The surface covered by this antibody was mostly helical, with a stretch of aromatic and methionine side chains leading to small alanines and negatively charged aspartates. It belonged to a DUF3077 domain-containing protein from Methylobacterium. All structures and binding outcomes described here were computed, not measured.

Target sequence: MNAPLRNTNHIAHGSPEMLRECAAECLNMVSFYTGMAVDYAAATDDVGLNYATRQAVAAMRQAVSILAMLRAMKENGSQNREEVQS

Starting antibody Fv: VH: QVQLQQSGPRLVRPSQTLSLTCAISGDSVSNKRAAWSWIRQSPSRGLEWLGRTYYRLSWRNDYAVSVKSRITVNPDTSRNQFTLQLNSVTPEDTALYYCARSVRLGEIFSLNLLDYWGQGTLVTVSS VL: QSALTQPASVSGSPGQSITISCTGTSSNIVNMDFVNWYQQHPDKAPKVLLYEVSKRPSGVSSRFSGSKSGNTASLTISGLQAEDQADYHCSSVDFSRRIVFGGGTKLTVL

Computed backbone of the complex, before any changes:
Amino acid sequence: MNAPLRNTNHIAHGSPEMLRECAAECLNMVSFYTGMAVDYAAATDDVGLNYATRQAVAAMRQAVSILAMLRAMKENGSQNREEVQS
Amino acid sequence: QVQLQQSGPRLVRPSQTLSLTCAISGDSVSNKRAAWSWIRQSPSRGLEWLGRTYYRLSWRNDYAVSVKSRITVNPDTSRNQFTLQLNSVTPEDTALYYCARSVRLGEIFSLNLLDYWGQGTLVTVSS
Amino acid sequence: QSALTQPASVSGSPGQSITISCTGTSSNIVNMDFVNWYQQHPDKAPKVLLYEVSKRPSGVSSRFSGSKSGNTASLTISGLQAEDQADYHCSSVDFSRRIVFGGGTKLTVL
């Protein structure tokens, strides 16, 4: 077991590695719920289809938010490289 | 009230095929909101889900990775039952085998609930 | 080597509360939102106790409750009774929606 990456008092934003792991977890949930949704559609279960679809959307929105944070980290790193006059 | 009644031989020789049947009453094997599973239990491994068959636009199967190369689960719609075939058995396949229904009762997250179980069949694999 | 880890045994006296844990391992990712609990008396098939972490089917006593925190689900039995002596199994699903079981927990009522 690795050391905890989520000390919220000390690290408000994770490392790029932690953000990628979080995004991958969210995308795994998207895959799970879309599979569930397809199965509900095939079972003619509209209640389940709507539920699973909404869960997949929620997980995707979370993944996009995490990817936005990752892009912001990369842009800050790129700015620092430009200031050093590549 | 769903009932699952198992049948099949209790002694199988190594390298042969273990075959069990689960007869369903109170539901249909082609119920689109259900899946029909086989599970086994041994002292060394506990409960182990083996695989299932279910109808979604066509008949589909999911199998546990550990047995995927040897297992077949088939529906029989005319007799309202489903079968397990496990090929090339060894003494490690000795276990108490159950059939069970995986249910989708309109519950939003109840995907893999095994709500009705057969009575169990102890299968011994021995020379 | 279950993808879900349970203690091998727990014990308690009548009237006490006990808790049985079910923890997902990192090597085989499971969705802990779909944990089910089964009770199995000797020589009987398992029967549903709880589903989807905390939901109780009709006919199951409110003494049985479930919760989760992180990747650990918990079954709590309050007001322990002699008939609660049984094996308890948790299950969940992997990301291909295959069912996985914990190793099981033997509850002894002292």

H: and L: mark the antibody's heavy and light chains, and residues without a prefix are the target's. Numbering runs sequentially along each chain rather than by an antibody scheme. Each round altered the working design, meaning the best one so far.

Round 1 paired H:R56L with L:V93Q and came out behind in the prediction. In CDR-H2, H:R56 had formed a salt bridge with D39 and rested against A42 and A43, while L:V93 in CDR-L3 had touched F32. The variant could not be placed reliably, but removing a charge beside an aspartate and putting a polar amide beside an aromatic ring were both plausible costs.

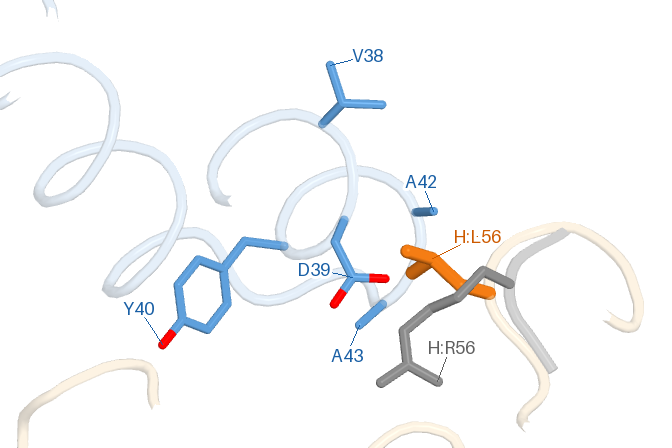
H:R56L overlaid on the earlier pose, with the old side chain gray, the new one orange, and target residues including D39, A42 and A43 blue. Only one of the repeated predictions is pictured each time, with dashes for its possible hydrogen bonds; a bond that most other predictions lack is treated as absent in the text.

In round 2, H:R56K with L:D94I was predicted to bind worse. Lysine kept the positive charge but lacked the flat guanidinium group that arginine had offered D39. L:D94, in CDR-L3, had only grazed F32. With two replacements and no trustworthy pose, neither could be singled out.

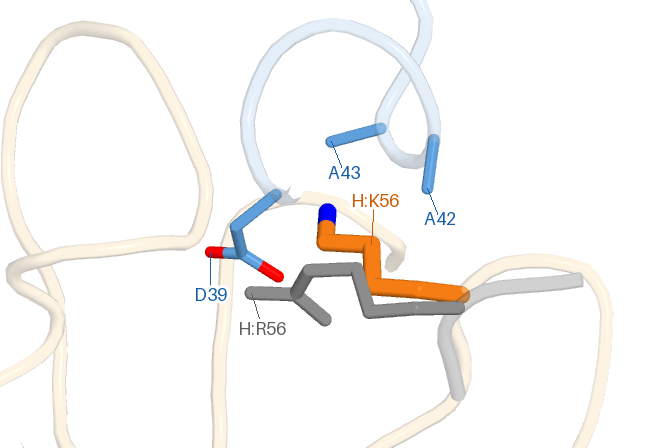
H:R56K on the earlier pose, beside D39, A42 and A43.

L:R97E, alone in round 3, was inferior by the score. This CDR-L3 arginine had lain against F32 and M36 while pairing with D39. The variant's placement was uncertain, but glutamate was shorter and could not have supplied that salt bridge.

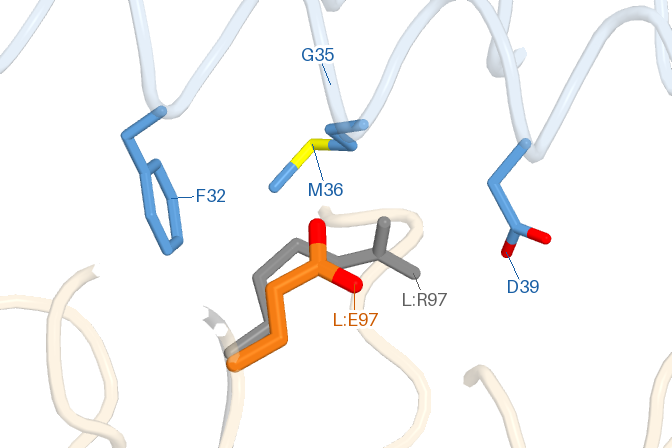
L:R97E superimposed on the earlier pose near F32, M36 and D39.

Round 4 combined H:R33L and L:R97S, and predicted binding worsened. In CDR-H1, H:R33 had made a salt bridge to D45 and a hydrogen bond to the backbone of T44. A leucine side chain could make neither, and serine lacked the reach of L:R97. No dependable structure showed which loss mattered more.

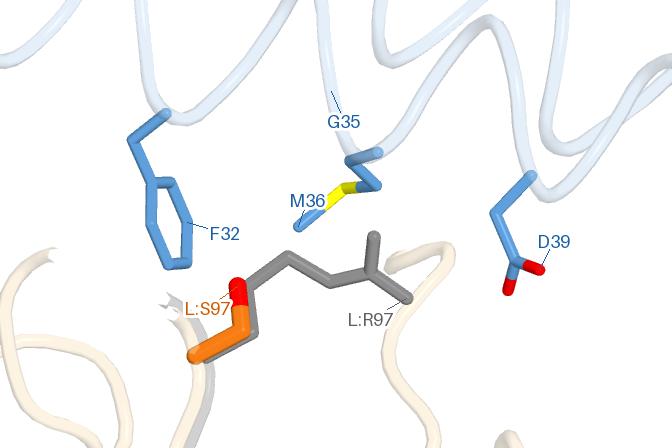
L:R97S from the paired variant, laid onto the earlier pose by F32, M36 and D39.

Round 5 tested L:R97S by itself, and it too fell behind in the prediction. Serine here was thus enough to leave the complex without a convincing pose, even with H:R33 intact. Since serine is neutral, charge repulsion was probably not the whole explanation for the glutamate result.

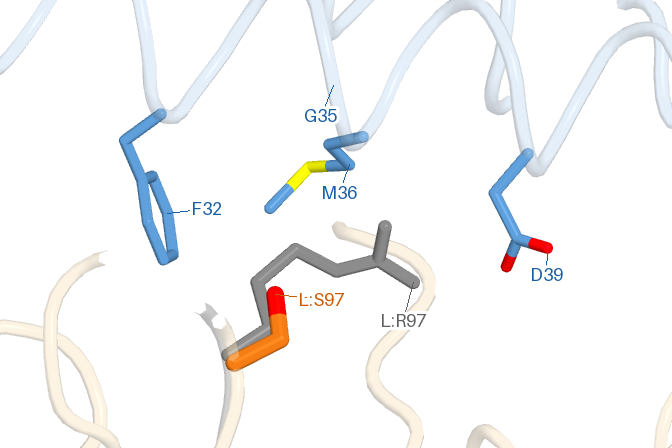
The lone L:R97S replacement on the earlier pose, with F32, G35, M36 and D39.

L:F95M and L:R97T made round 6 inferior by the score. L:F95 in CDR-L3 had covered N28, M29 and F32, and the new contacts could not be established. Threonine, short like serine, might have accounted for the decline, so the methionine's effect remained open.

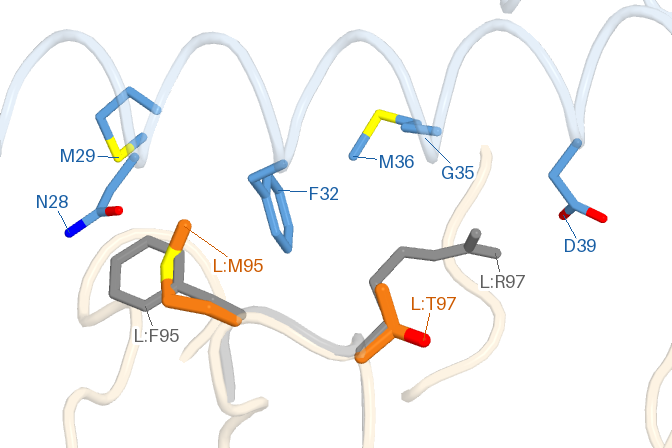
L:F95M and L:R97T overlaid on the earlier pose around N28, M29, F32, M36 and D39.

With H:R33H and H:R56W, the round 7 variant was expected to bind worse. The two arginines had paired with D45 and D39, respectively. Mostly neutral histidine and bulky tryptophan were unlikely to replace those salt bridges, though the modelled complex was too uncertain to confirm this.

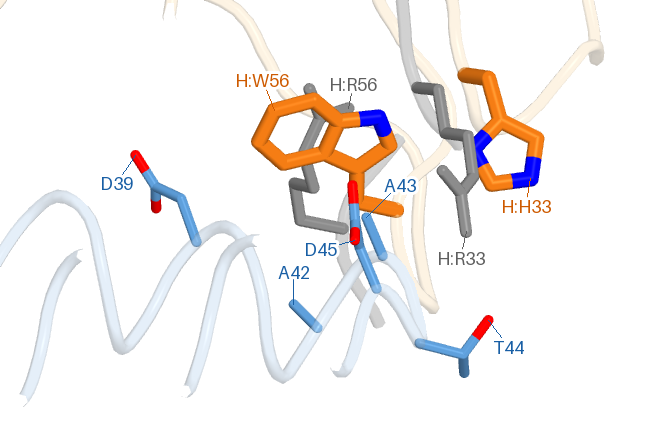
H:R56W and H:R33H with D39, A42, A43, T44 and D45.

Round 8 brought L:F34V, which came out behind in the prediction. The CDR-L1 phenylalanine had nestled against F32, Y33 and M36. No reliable pose emerged, but valine, although hydrophobic, was probably too small to span that patch.

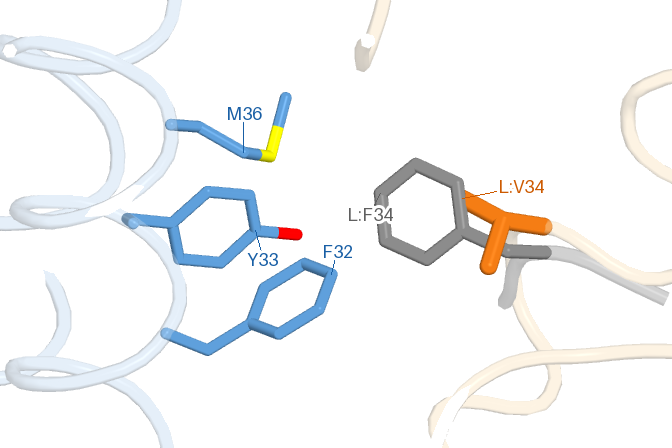
L:F34V beside F32, Y33 and M36.

In round 9, H:I108P with L:R97G proved inferior by the score. H:I108 in CDR-H3 had only brushed Y40, whereas glycine deleted the side chain that had reached F32, M36 and D39. Proline might also have distorted its loop, something the uncertain model could not settle.

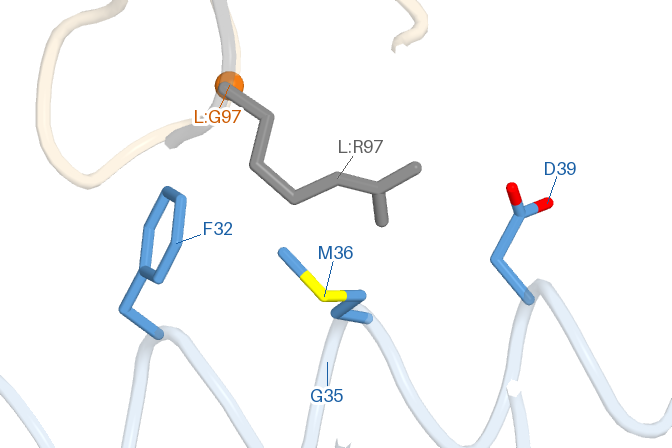
L:R97G placed on the earlier pose near F32, M36 and D39.

Round 10 joined H:G106N to L:D94Y and was predicted to bind worse. H:G106 in CDR-H3 had scarcely met D45, and L:D94 had scarcely met F32. These faint contacts did not explain the result, and the variant gave no credible pose.

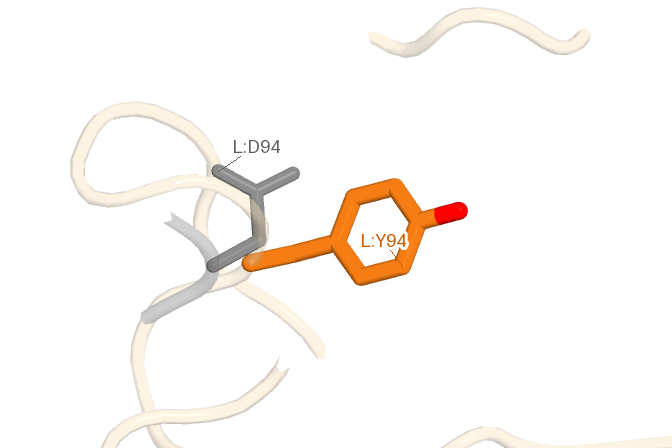
L:D94Y on the earlier pose, with no target residue near enough to draw.

H:R104E left round 11 behind in the prediction, so the starting sequence remained the working design. The CDR-H3 arginine had leaned on D39. Glutamate was plausibly repelled by this acidic region, although its position could not be determined.

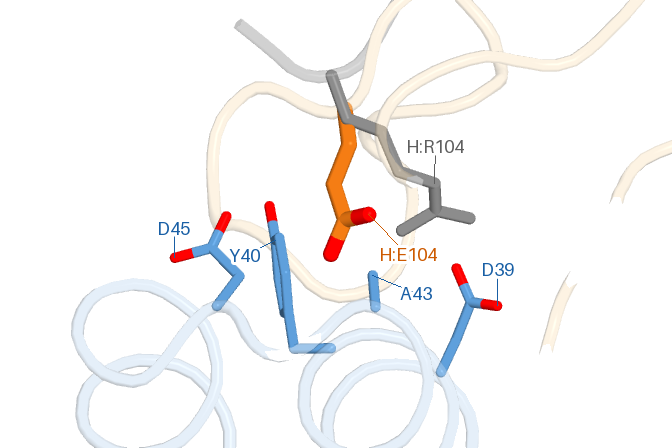
H:R104E superimposed on the earlier pose among D39, Y40, A43 and D45.

Round 12 paired H:K32T with H:F109Y and came out ahead in the prediction. In CDR-H3, H:F109 had touched Y51. Tyrosine kept that contact, added Y40, V47 and G48, and made a backbone hydrogen bond to Y40. In CDR-H1, H:K32 had rested on A43, whereas threonine only skimmed A43 and T44. The tyrosine's broader packing offered a possible explanation, but neither replacement was tested alone. Both entered the working design.

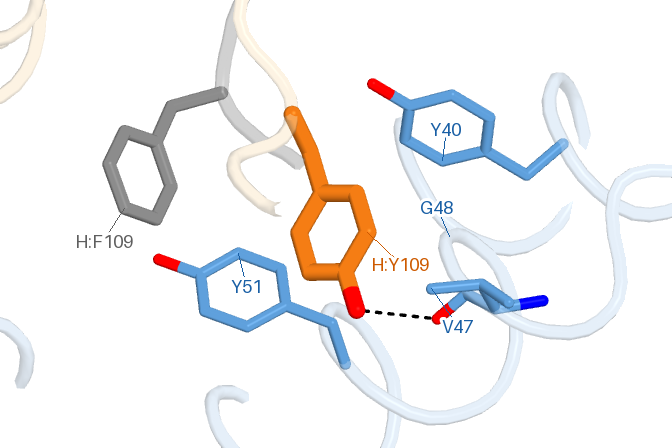
H:F109Y with Y40, V47, G48 and Y51.

Round 13 tried L:R97M, and predicted binding became far worse. In the updated working design, L:R97 lay along F32, G35 and M36, without its earlier salt bridge to D39. Methionine offered a long hydrophobic chain, yet the variant could not be positioned with confidence. This suggested that arginine's charged, hydrogen-bonding tip mattered as well as its length.

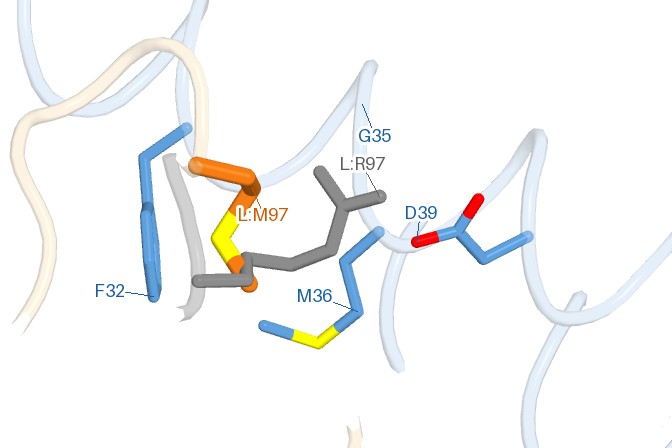
L:R97M near F32, G35, M36 and D39.

H:Y54K together with L:F95M made round 14 superior by the score. In CDR-H2, a tyrosine that had hardly reached D39 became a lysine that formed a salt bridge with it. L:M95 retained the phenylalanine's contacts with M29 and F32 and added N28. Elsewhere, H:R104 gained packing against D45 and V47, L:N28 hydrogen-bonded to the target's N28, and H:Y109 lost its packing on Y40.

Charge pairing and a flexible hydrophobic side chain could each have helped, and both replacements were carried forward. Methionine's presence here also hinted that threonine had been the larger problem in round 6.

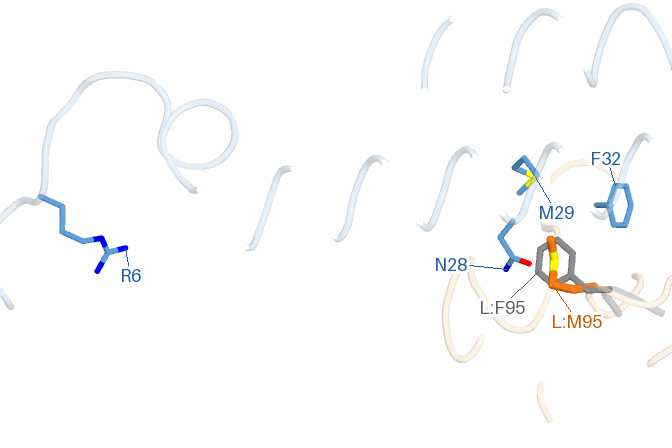
L:F95M among R6, N28, M29 and F32.

In round 15, L:V30G was predicted to bind better. The CDR-L1 valine had made no consistent target contact, and glycine merely grazed R6, but their neighbours rearranged. L:N31 exchanged F32 for the target's L5, L:M32 settled against M29 and F32, and L:N28 lost its hydrogen bond. Glycine's small size and backbone freedom probably let the loop fit the surface differently. It joined the working design.

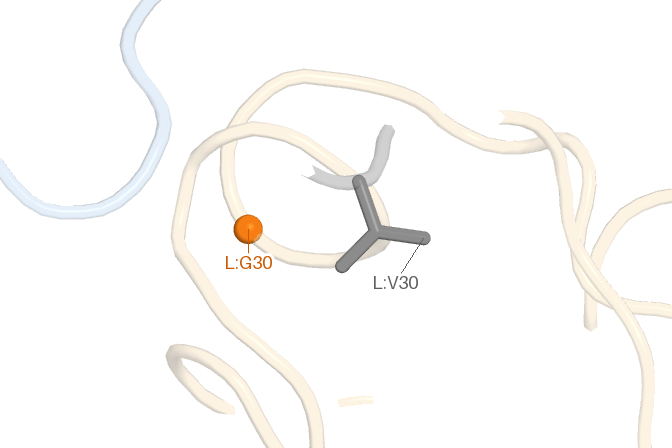
L:V30G with the old binder laid onto the new pose and no target residue close enough to draw.

Round 16, carrying H:R104F and L:R97N, came out far behind in the prediction. H:R104 had contacted Y40 and V47 and formed a salt bridge with D45, but phenylalanine kept only Y40. L:N97 held on to F32 while losing the arginine's packing on G35 and M36 and its hydrogen bond to the G35 backbone. The hydrogen bonds from H:T32 and H:R33 to the target backbone also disappeared, suggesting that the pair had unsettled the wider interface.

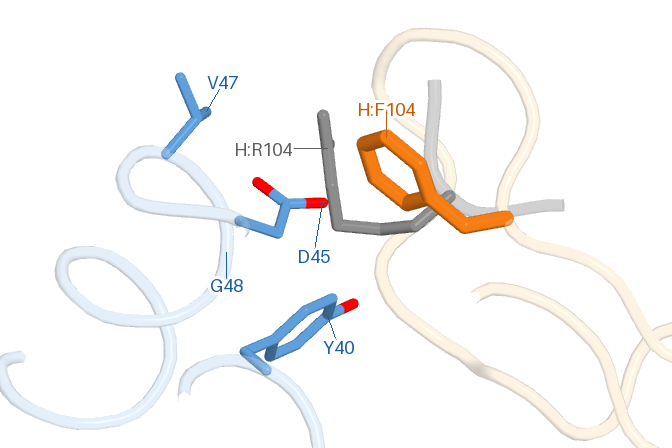
H:R104F beside Y40, D45, V47 and G48.

H:G106L and H:Y109W left round 17 about level by the score. H:G106 had lightly touched V47, and leucine found no lasting contact. Tryptophan preserved the backbone hydrogen bond to Y40 and the packing on Y51 while adding V47, but L:F34 lost contact with Y51. Gains and losses may have cancelled, and neither replacement was kept.

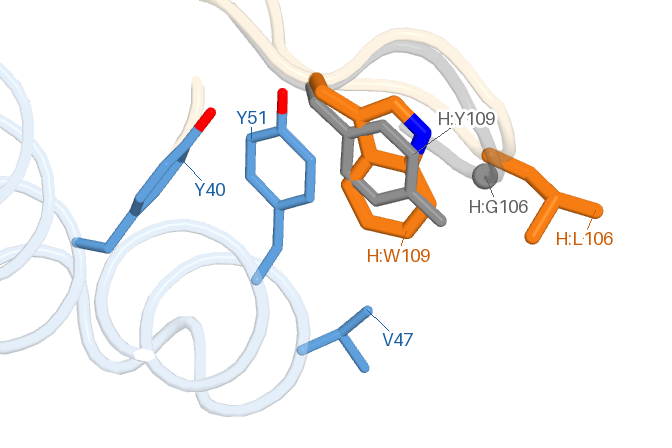
H:Y109W and H:G106L with Y40, V47 and Y51.

The best design overall was that of round 15, carrying H:K32T, H:Y54K, H:F109Y, L:V30G and L:F95M. It was predicted to bind far better than the start, with moderate confidence in its modelled interface.

Its sequence was: VH: QVQLQQSGPRLVRPSQTLSLTCAISGDSVSNTRAAWSWIRQSPSRGLEWLGRTKYRLSWRNDYAVSVKSRITVNPDTSRNQFTLQLNSVTPEDTALYYCARSVRLGEIYSLNLLDYWGQGTLVTVSS VL: QSALTQPASVSGSPGQSITISCTGTSSNIGNMDFVNWYQQHPDKAPKVLLYEVSKRPSGVSSRFSGSKSGNTASLTISGLQAEDQADYHCSSVDMSRRIVFGGGTKLTVL

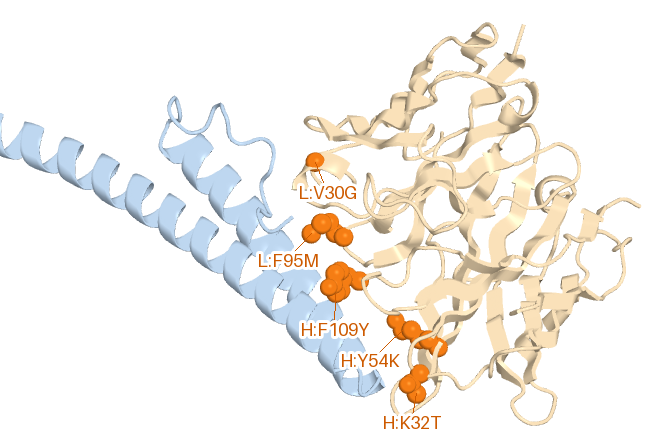
The whole final complex, with the target pale blue, the binder pale orange and side chains that differ from the start as orange spheres.

Against this target, the predictions favored positive side chains around the aspartates: H:K54 and H:R56 at D39, and H:R33 and H:R104 at D45. Hydrogen bonds from H:T32, H:R33 and L:R97 held the target backbone. The hydrophobic stretch around M29, F32 and M36 suited an aromatic ring at L:F34, supported by L:M32, L:V93 and L:M95, with glycine at L:G30 apparently helping the loop fit. Near Y40 and Y51, the favored design used the large aromatic H:Y109, and tryptophan appeared tolerated in the one pairing tried.

The clearest thing to avoid was replacing L:R97, since every variant that did so was predicted to bind worse. The predictions also disfavored shrinking L:F34 to valine and reversing the charge of H:R104. Variants lacking H:R33 or H:R56 fell behind as well, although that evidence came only from paired replacements.